Antibody Fv variants against the cellobiose-specific PTS IIA component

The binder covered a mostly helical surface on the cellobiose-specific IIA component of a Lactobacillaceae phosphotransferase system (PTS). This surface ran from the N-terminus along the first helix, where nonpolar side chains lie among asparagines, and extended to histidines on a later helix.

Target sequence: MDEKQLQKAMNLIAYAGNSRSQSVIAMNLAEEGEIEKARQQLEAAKKELHQAHNIQTAWMSAEMNGENVEKSLLLIHSQDHFMAADIMLTVAEKYINLNQQLKKLEEHD

Starting Fv: VH: EVQLVQSGAEVKKPGSSVKVSCKASGYTFSIYLISWVRQAPGQGLEWMGVIVPIVDTTNYAQKFQGRVTITADESTSTAYMELSSLRSEDTAVYYCARLDQESGTFLAYWGQGTLVTVSS VL: NFMLTQPHSVSESPGKTVTISCTRSSGDGGFIFLQWYQQRPGSAPTTVIYSYFKRPSGVPDRFSGSIDSSSNSASLTISGLKTEDEADYYCQSYEPGIGGMVFGGGTKLTVL

Here is the predicted structure of the unmutated complex.
Amino acid sequence: MDEKQLQKAMNLIAYAGNSRSQSVIAMNLAEEGEIEKARQQLEAAKKELHQAHNIQTAWMSAEMNGENVEKSLLLIHSQDHFMAADIMLTVAEKYINLNQQLKKLEEHD
Amino acid sequence: EVQLVQSGAEVKKPGSSVKVSCKASGYTFSIYLISWVRQAPGQGLEWMGVIVPIVDTTNYAQKFQGRVTITADESTSTAYMELSSLRSEDTAVYYCARLDQESGTFLAYWGQGTLVTVSS
Amino acid sequence: NFMLTQPHSVSESPGKTVTISCTRSSGDGGFIFLQWYQQRPGSAPTTVIYSYFKRPSGVPDRFSGSIDSSSNSASLTISGLKTEDEADYYCQSYEPGIGGMVFGGGTKLTVL
């Protein structure tokens, strides 16, 4: 693994992990009633996850084209971060929707 | 029980090199990234670089590129940082620290620090 | 590259609340993670906040972290201030362009 590959691996973990944290921030905003800010925060999380996905897609394309892609425990572990961020994004979206409905019900009463 | 134990303080002349060791215990050395951070007297923390021990791959801060060499010896669970062409402004406490691999972003465990004094 | 700017010093009385800021000097208003380290004299730093708001095991809940993306800033808040909180505090983020860490300049907290 050269320095450039190391930097990409670290960036994948960072982007994915950051996306997960931003999804949690979005859920916290939704609990506080800040629905519009929560959705803006979720859009930021989607953008970060897209950056992680681009790195993953580039590696998969290189392997499918017969290039020798170094498979390491670090690379395998980075997929766990990506999957956790992807799941958290979906959960955060549904959580925001639920909190929006709860806010509407409170206003109706 | 995770421990990072560094080599002792050193006094060096300008123009020489220093090599600081960082012996790890209580975890699987090869799979956790180790960063080196320094702190000049009365100053803040400064990131120097990182190593992935299992593949012996490094990434250095631009300021130190060409003067710093970070290595790892898996057989002794020891990382090393060597800084060459020393100047008086290199006087600092040098820390090794293990990154938290789950988040990839913070230094979870720190060595005790090694004071390197560069004096003419 | 960007810089992380912190106030040089802050002070407050025991039992009160203090907030330490960390501002990104340039860029579009984002951090890639934001950590806070505490360093007592003669000791290595220790983590008090990671991933913006999370506390490692053993860090009391009177330590909290927050961000404000609109102002490119993050904050460490310490409530119920104790004399043992007197230390230097550093923020830290990740810079993808260099693949490495960026530290703030540090803030000396004095408890009077």

All structures and binding outcomes described here were computed by a predictive model, not measured. Binder residues carry H: or L: for the heavy or light chain, and target residues have no prefix. Numbering is sequential along each chain rather than by an antibody scheme.

The first design made H:Val52→Leu in CDR-H2, and predicted affinity rose over the start. Valine had rested against Leu6, while leucine kept that contact and also reached Leu74. The longer side chain probably helped by bridging nonpolar residues on separate target helices. The substitution was carried forward.

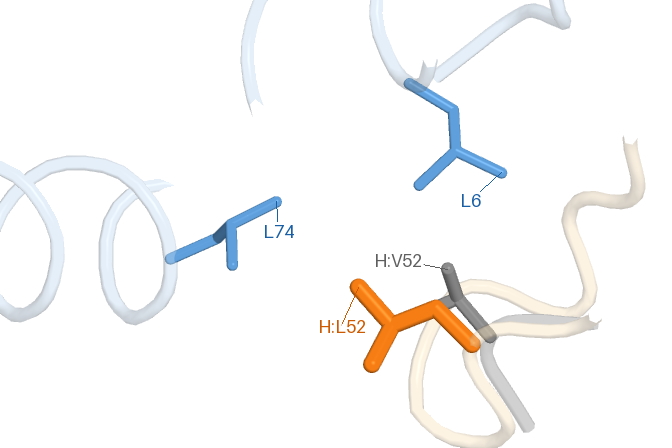
H:Val52→Leu is shown with the old side chain in gray, the new one in orange, and target residues Leu6 and Leu74 in blue. Throughout, dashed lines are the polar contacts of just the one model drawn; the discussion ignores those that don't recur across predictions.

With L:Tyr94→Phe in CDR-L3, predicted affinity fell far below that of the best design so far. Tyrosine had lain against Met10, Asn11 and Ala14 and hydrogen-bonded to Asn11, whereas the variant could not be placed confidently on the target. Phenylalanine lacks only the hydroxyl, which suggests that this group mattered.

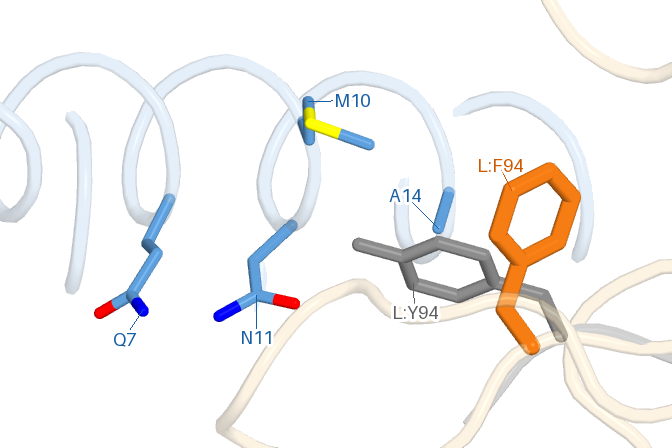
L:Tyr94→Phe is shown with Gln7, Met10, Asn11 and Ala14.

L:Pro96→Asn, in the same loop, lowered predicted affinity sharply. Proline had contacted Tyr15 while its backbone hydrogen-bonded to Gln7 and Asn11. No reliable arrangement emerged with asparagine, possibly because the loop needed proline's rigidity to present its backbone to the helix.

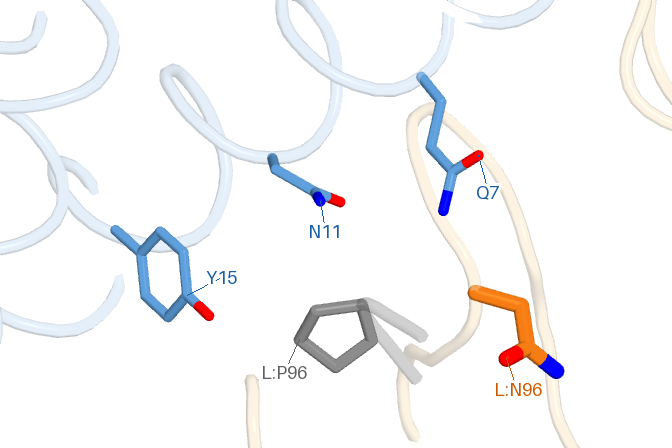
L:Pro96→Asn is shown with Gln7, Asn11 and Tyr15.

L:Tyr94→Asn brought a large fall in predicted affinity and left the binding geometry uncertain. Asparagine can form hydrogen bonds, but it was probably too short to reach Asn11 as tyrosine had, and it offered no ring to cover Met10 and Ala14.

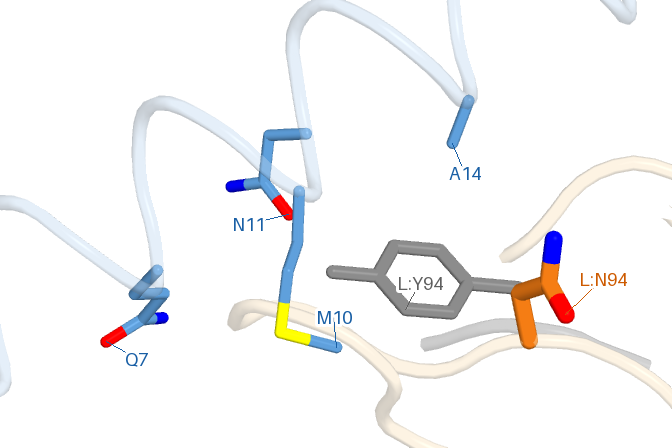
L:Tyr94→Asn is shown with Gln7, Met10, Asn11 and Ala14.

The next design combined L:Ile32→Asp/L:Gly99→His, and predicted affinity fell steeply. The CDR-L1 isoleucine had sat against Ala14, Tyr15 and Asn18, and the CDR-L3 glycine had only grazed Gln7, Met10 and Asn11. The variant gave no dependable complex. Burying a charge or crowding the helix with histidine could each have been responsible, but their effects were not separated.

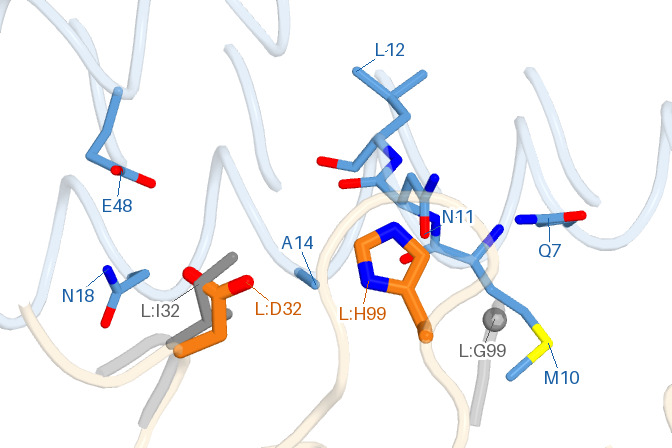
L:Ile32→Asp/L:Gly99→His is shown with target residues including Gln7, Met10, Asn11, Ala14 and Asn18.

H:Ser103→Trp/L:Phe53→Met raised predicted affinity. In CDR-H3, serine had made no lasting contact, while tryptophan lay against Ile13, Leu74 and His77. In CDR-L2, methionine kept phenylalanine's contact with Ile25 but lost the one with Val24. Covering a largely nonpolar patch with the indole ring was a plausible source of the gain, although neither substitution was tested alone. Both joined H:Leu52 in the best design so far.

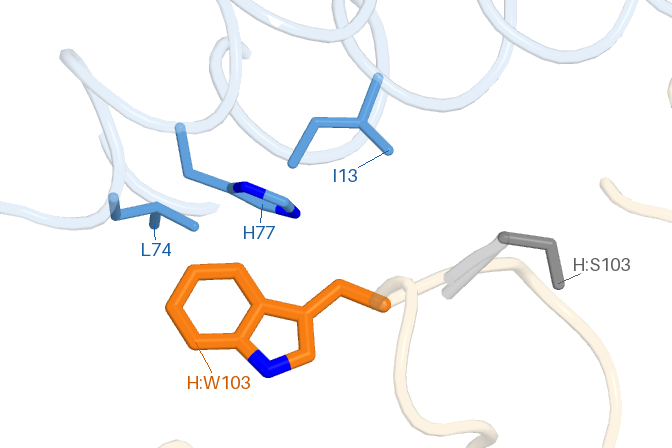
H:Ser103→Trp is shown with Ile13, Leu74 and His77.

On that background, L:Phe31→Ser/L:Tyr52→Ser caused a large fall in predicted affinity. L:Phe31 had hydrogen-bonded to Asn18 through its backbone, and L:Tyr52 in CDR-L2 had bonded to the same residue while covering Asn18, Ser21 and Ile25. With the serines, the Fv had no well-defined position. Losing aromatic bulk may have removed packing or loop support, and either site could have contributed.

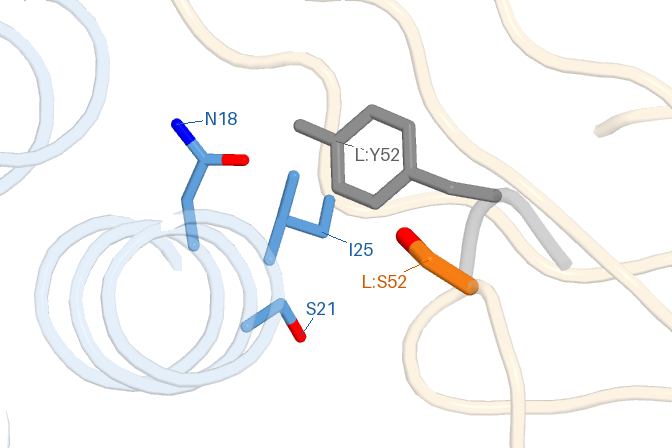
L:Tyr52→Ser is shown with Asn18, Ser21 and Ile25.

For L:Tyr94→Gln, predicted affinity fell a long way, and no trustworthy placement was found. Glutamine reaches farther than asparagine, but its flexible amide apparently could not replace a ring that covered Met10 and Ala14 while holding a hydroxyl toward Asn11.

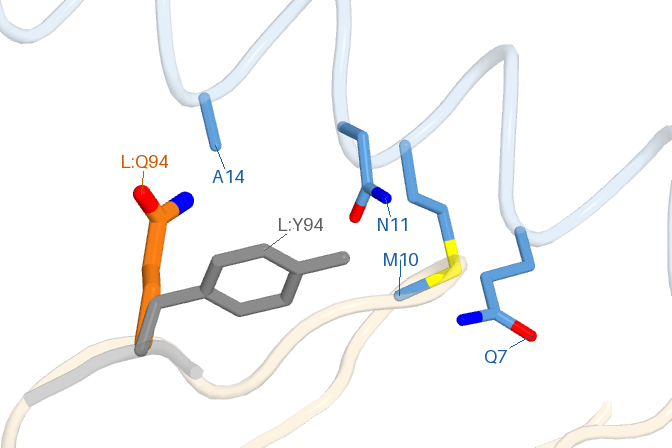
L:Tyr94→Gln is shown with Gln7, Met10, Asn11 and Ala14.

L:Pro96→Gln greatly reduced predicted affinity, leaving the new contacts unresolved. Like asparagine, glutamine exchanged a compact ring beside Tyr15 for a flexible polar side chain. Both results fitted the idea that proline shaped the backbone facing Gln7 and Asn11.

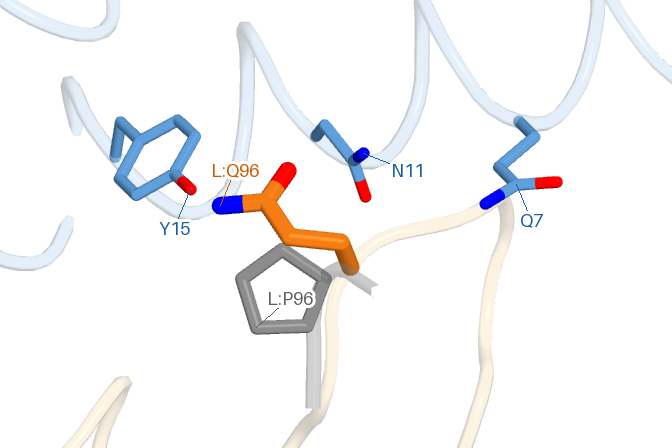
L:Pro96→Gln is shown with Gln7, Asn11 and Tyr15.

L:Tyr94→Asn was then made on the background containing H:Trp103 and L:Met53, and predicted affinity again fell sharply. The complex was once more uncertain, so those substitutions did not appear to compensate for losing tyrosine's fit against Met10, Asn11 and Ala14.

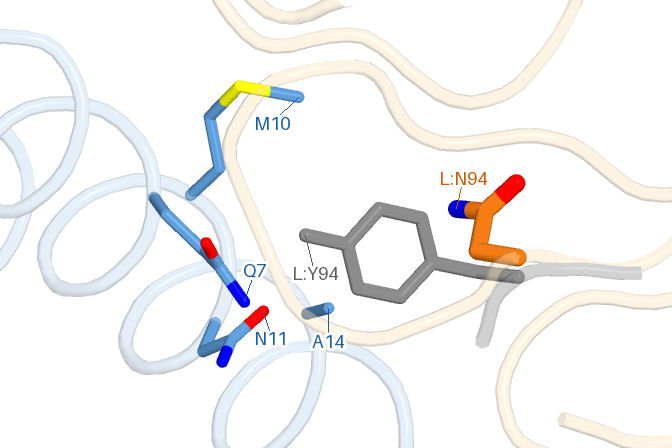
L:Tyr94→Asn is shown beside Gln7, Met10, Asn11 and Ala14.

With L:Tyr52→Met/L:Ile98→Ser, predicted affinity fell. Methionine touched Gln22 and Ile25 but gave up tyrosine's hydrogen bond to Asn18 and its packing against Asn18 and Ser21. In CDR-L3, serine made a backbone hydrogen bond to Gln7, which isoleucine had only brushed. Elsewhere, H:Ile31 gained contact with Leu73, while H:Val50 lost Met10, L:Ile32 lost Asn18, and L:Pro96 lost its bond to Gln7. These scattered changes suggested a shift of the Fv that could not be assigned to either substitution alone.

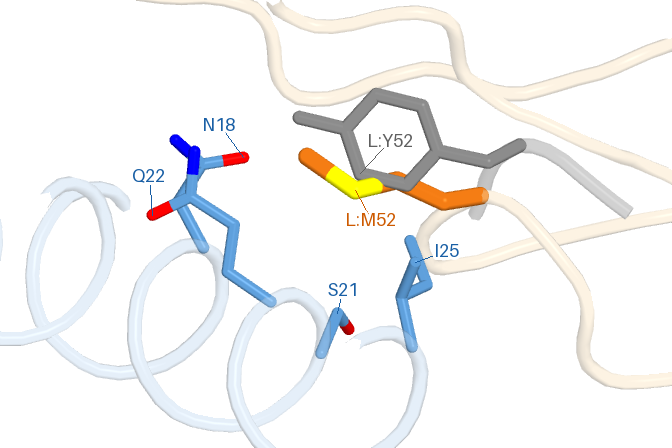
L:Tyr52→Met is shown with Asn18, Ser21, Gln22 and Ile25.

L:Phe33→Leu in CDR-L1 produced a rise in predicted affinity. Leucine lost phenylalanine's contact with Ala14 but still lay against Gly17 and Asn18 and kept the backbone hydrogen bond to Asn18. L:Met53 also came into contact with Val24. The smaller side chain may have let the light chain settle more comfortably along the helix, and this became the best design so far.

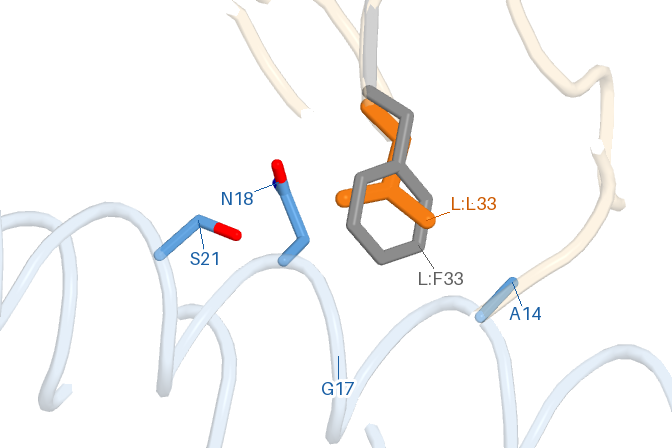
L:Phe33→Leu is shown with Ala14, Gly17, Asn18 and Ser21.

After L:Tyr52→Trp, predicted affinity fell steeply. Tryptophan still hydrogen-bonded to Asn18 and touched Ile25, and L:Leu33 gained contact with Ala14, but tyrosine's packing against Asn18 and Ser21 was gone. The larger ring may have fitted poorly, though these modest contact changes only partly explained so large a fall.

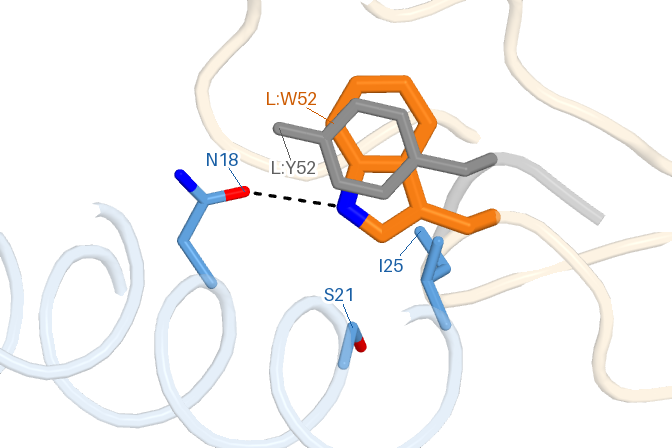
L:Tyr52→Trp is shown with Asn18, Ser21 and Ile25.

H:Val55→Tyr in CDR-H2 left predicted affinity essentially unchanged. Tyrosine kept valine's contact with Met1 and added Ser72, while H:Glu102 lost its backbone hydrogen bond to His81. The gain and loss may have offset each other, and valine was retained.

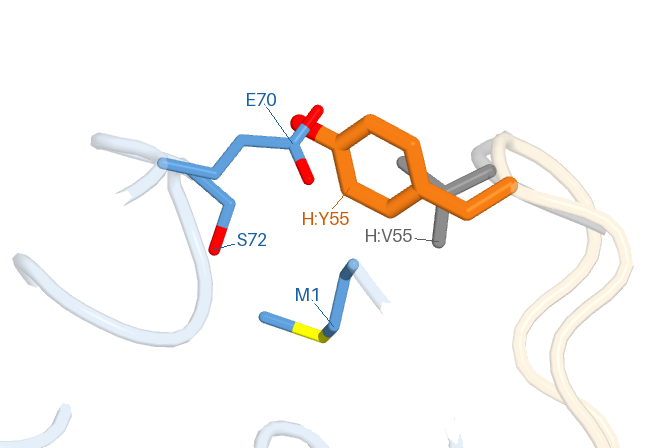
H:Val55→Tyr is shown with Met1, Glu70 and Ser72.

H:Val55→Glu/L:Phe31→Asn lowered predicted affinity relative to the best design so far. Glutamate still touched Met1 but brought its negative charge near Glu70. Asparagine only skimmed Asn18 and Glu48, and the backbone hydrogen bond from this position to Asn18 disappeared. Charge repulsion, the lost bond, or both could have accounted for the fall.

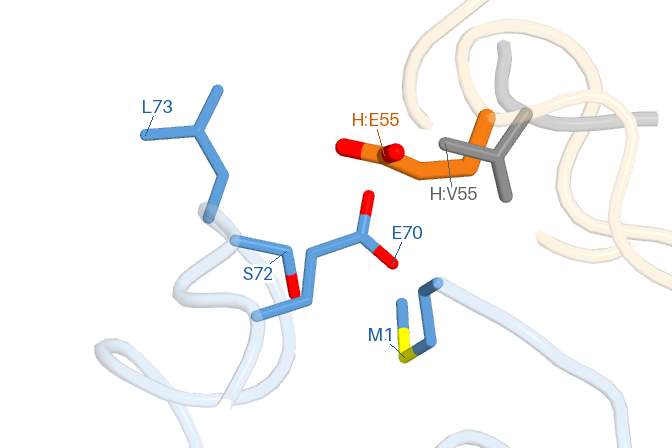
H:Val55→Glu is shown with Met1, Glu70, Ser72 and Leu73.

The best design overall carried H:Val52→Leu/H:Ser103→Trp/L:Phe33→Leu/L:Phe53→Met. Its predicted affinity was far above that of the start, and its interface was modelled with moderate confidence.

Final Fv: VH: EVQLVQSGAEVKKPGSSVKVSCKASGYTFSIYLISWVRQAPGQGLEWMGVILPIVDTTNYAQKFQGRVTITADESTSTAYMELSSLRSEDTAVYYCARLDQEWGTFLAYWGQGTLVTVSS VL: NFMLTQPHSVSESPGKTVTISCTRSSGDGGFILLQWYQQRPGSAPTTVIYSYMKRPSGVPDRFSGSIDSSSNSASLTISGLKTEDEADYYCQSYEPGIGGMVFGGGTKLTVL

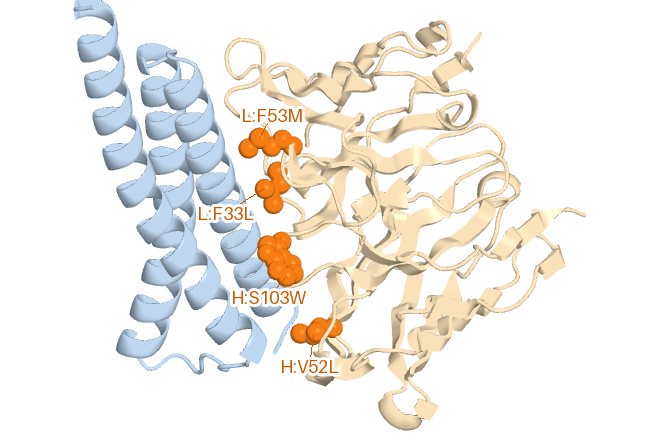
The whole final complex is shown with the target in pale blue, the binder in pale orange, and side chains that differ from the start as orange spheres.

Against this target, the predictions favored a light chain that fitted closely along the first helix and hydrogen-bonded to Asn11 and Asn18. L:Tyr94 and L:Tyr52 each combined ring packing with a polar bond, while L:Pro96 appeared to hold the backbone toward Gln7 and Asn11. Around Asn18, the preferred design kept backbone bonds from L:Phe31 and L:Leu33 and nonpolar packing from L:Ile32, with leucine favored over phenylalanine at L:33. L:Met53 covered Val24 and Ile25.

On the heavy chain, the predictions favored leucine at H:52, long enough to span Leu6 and Leu74, alongside retained contacts with Met10, Met1 and His81. Tryptophan at H:103 was favored only as part of a pair, and its packing was not among the final model's contacts, so its role remained uncertain. H:55 accepted valine or tyrosine. The predictions argued most directly against replacing L:Tyr94, L:Pro96 or L:Tyr52, even with another aromatic residue at the tyrosines. Paired substitutions gave more tentative warnings against an acidic residue at L:32 or near Glu70, a small polar residue at L:31, and added bulk at L:99.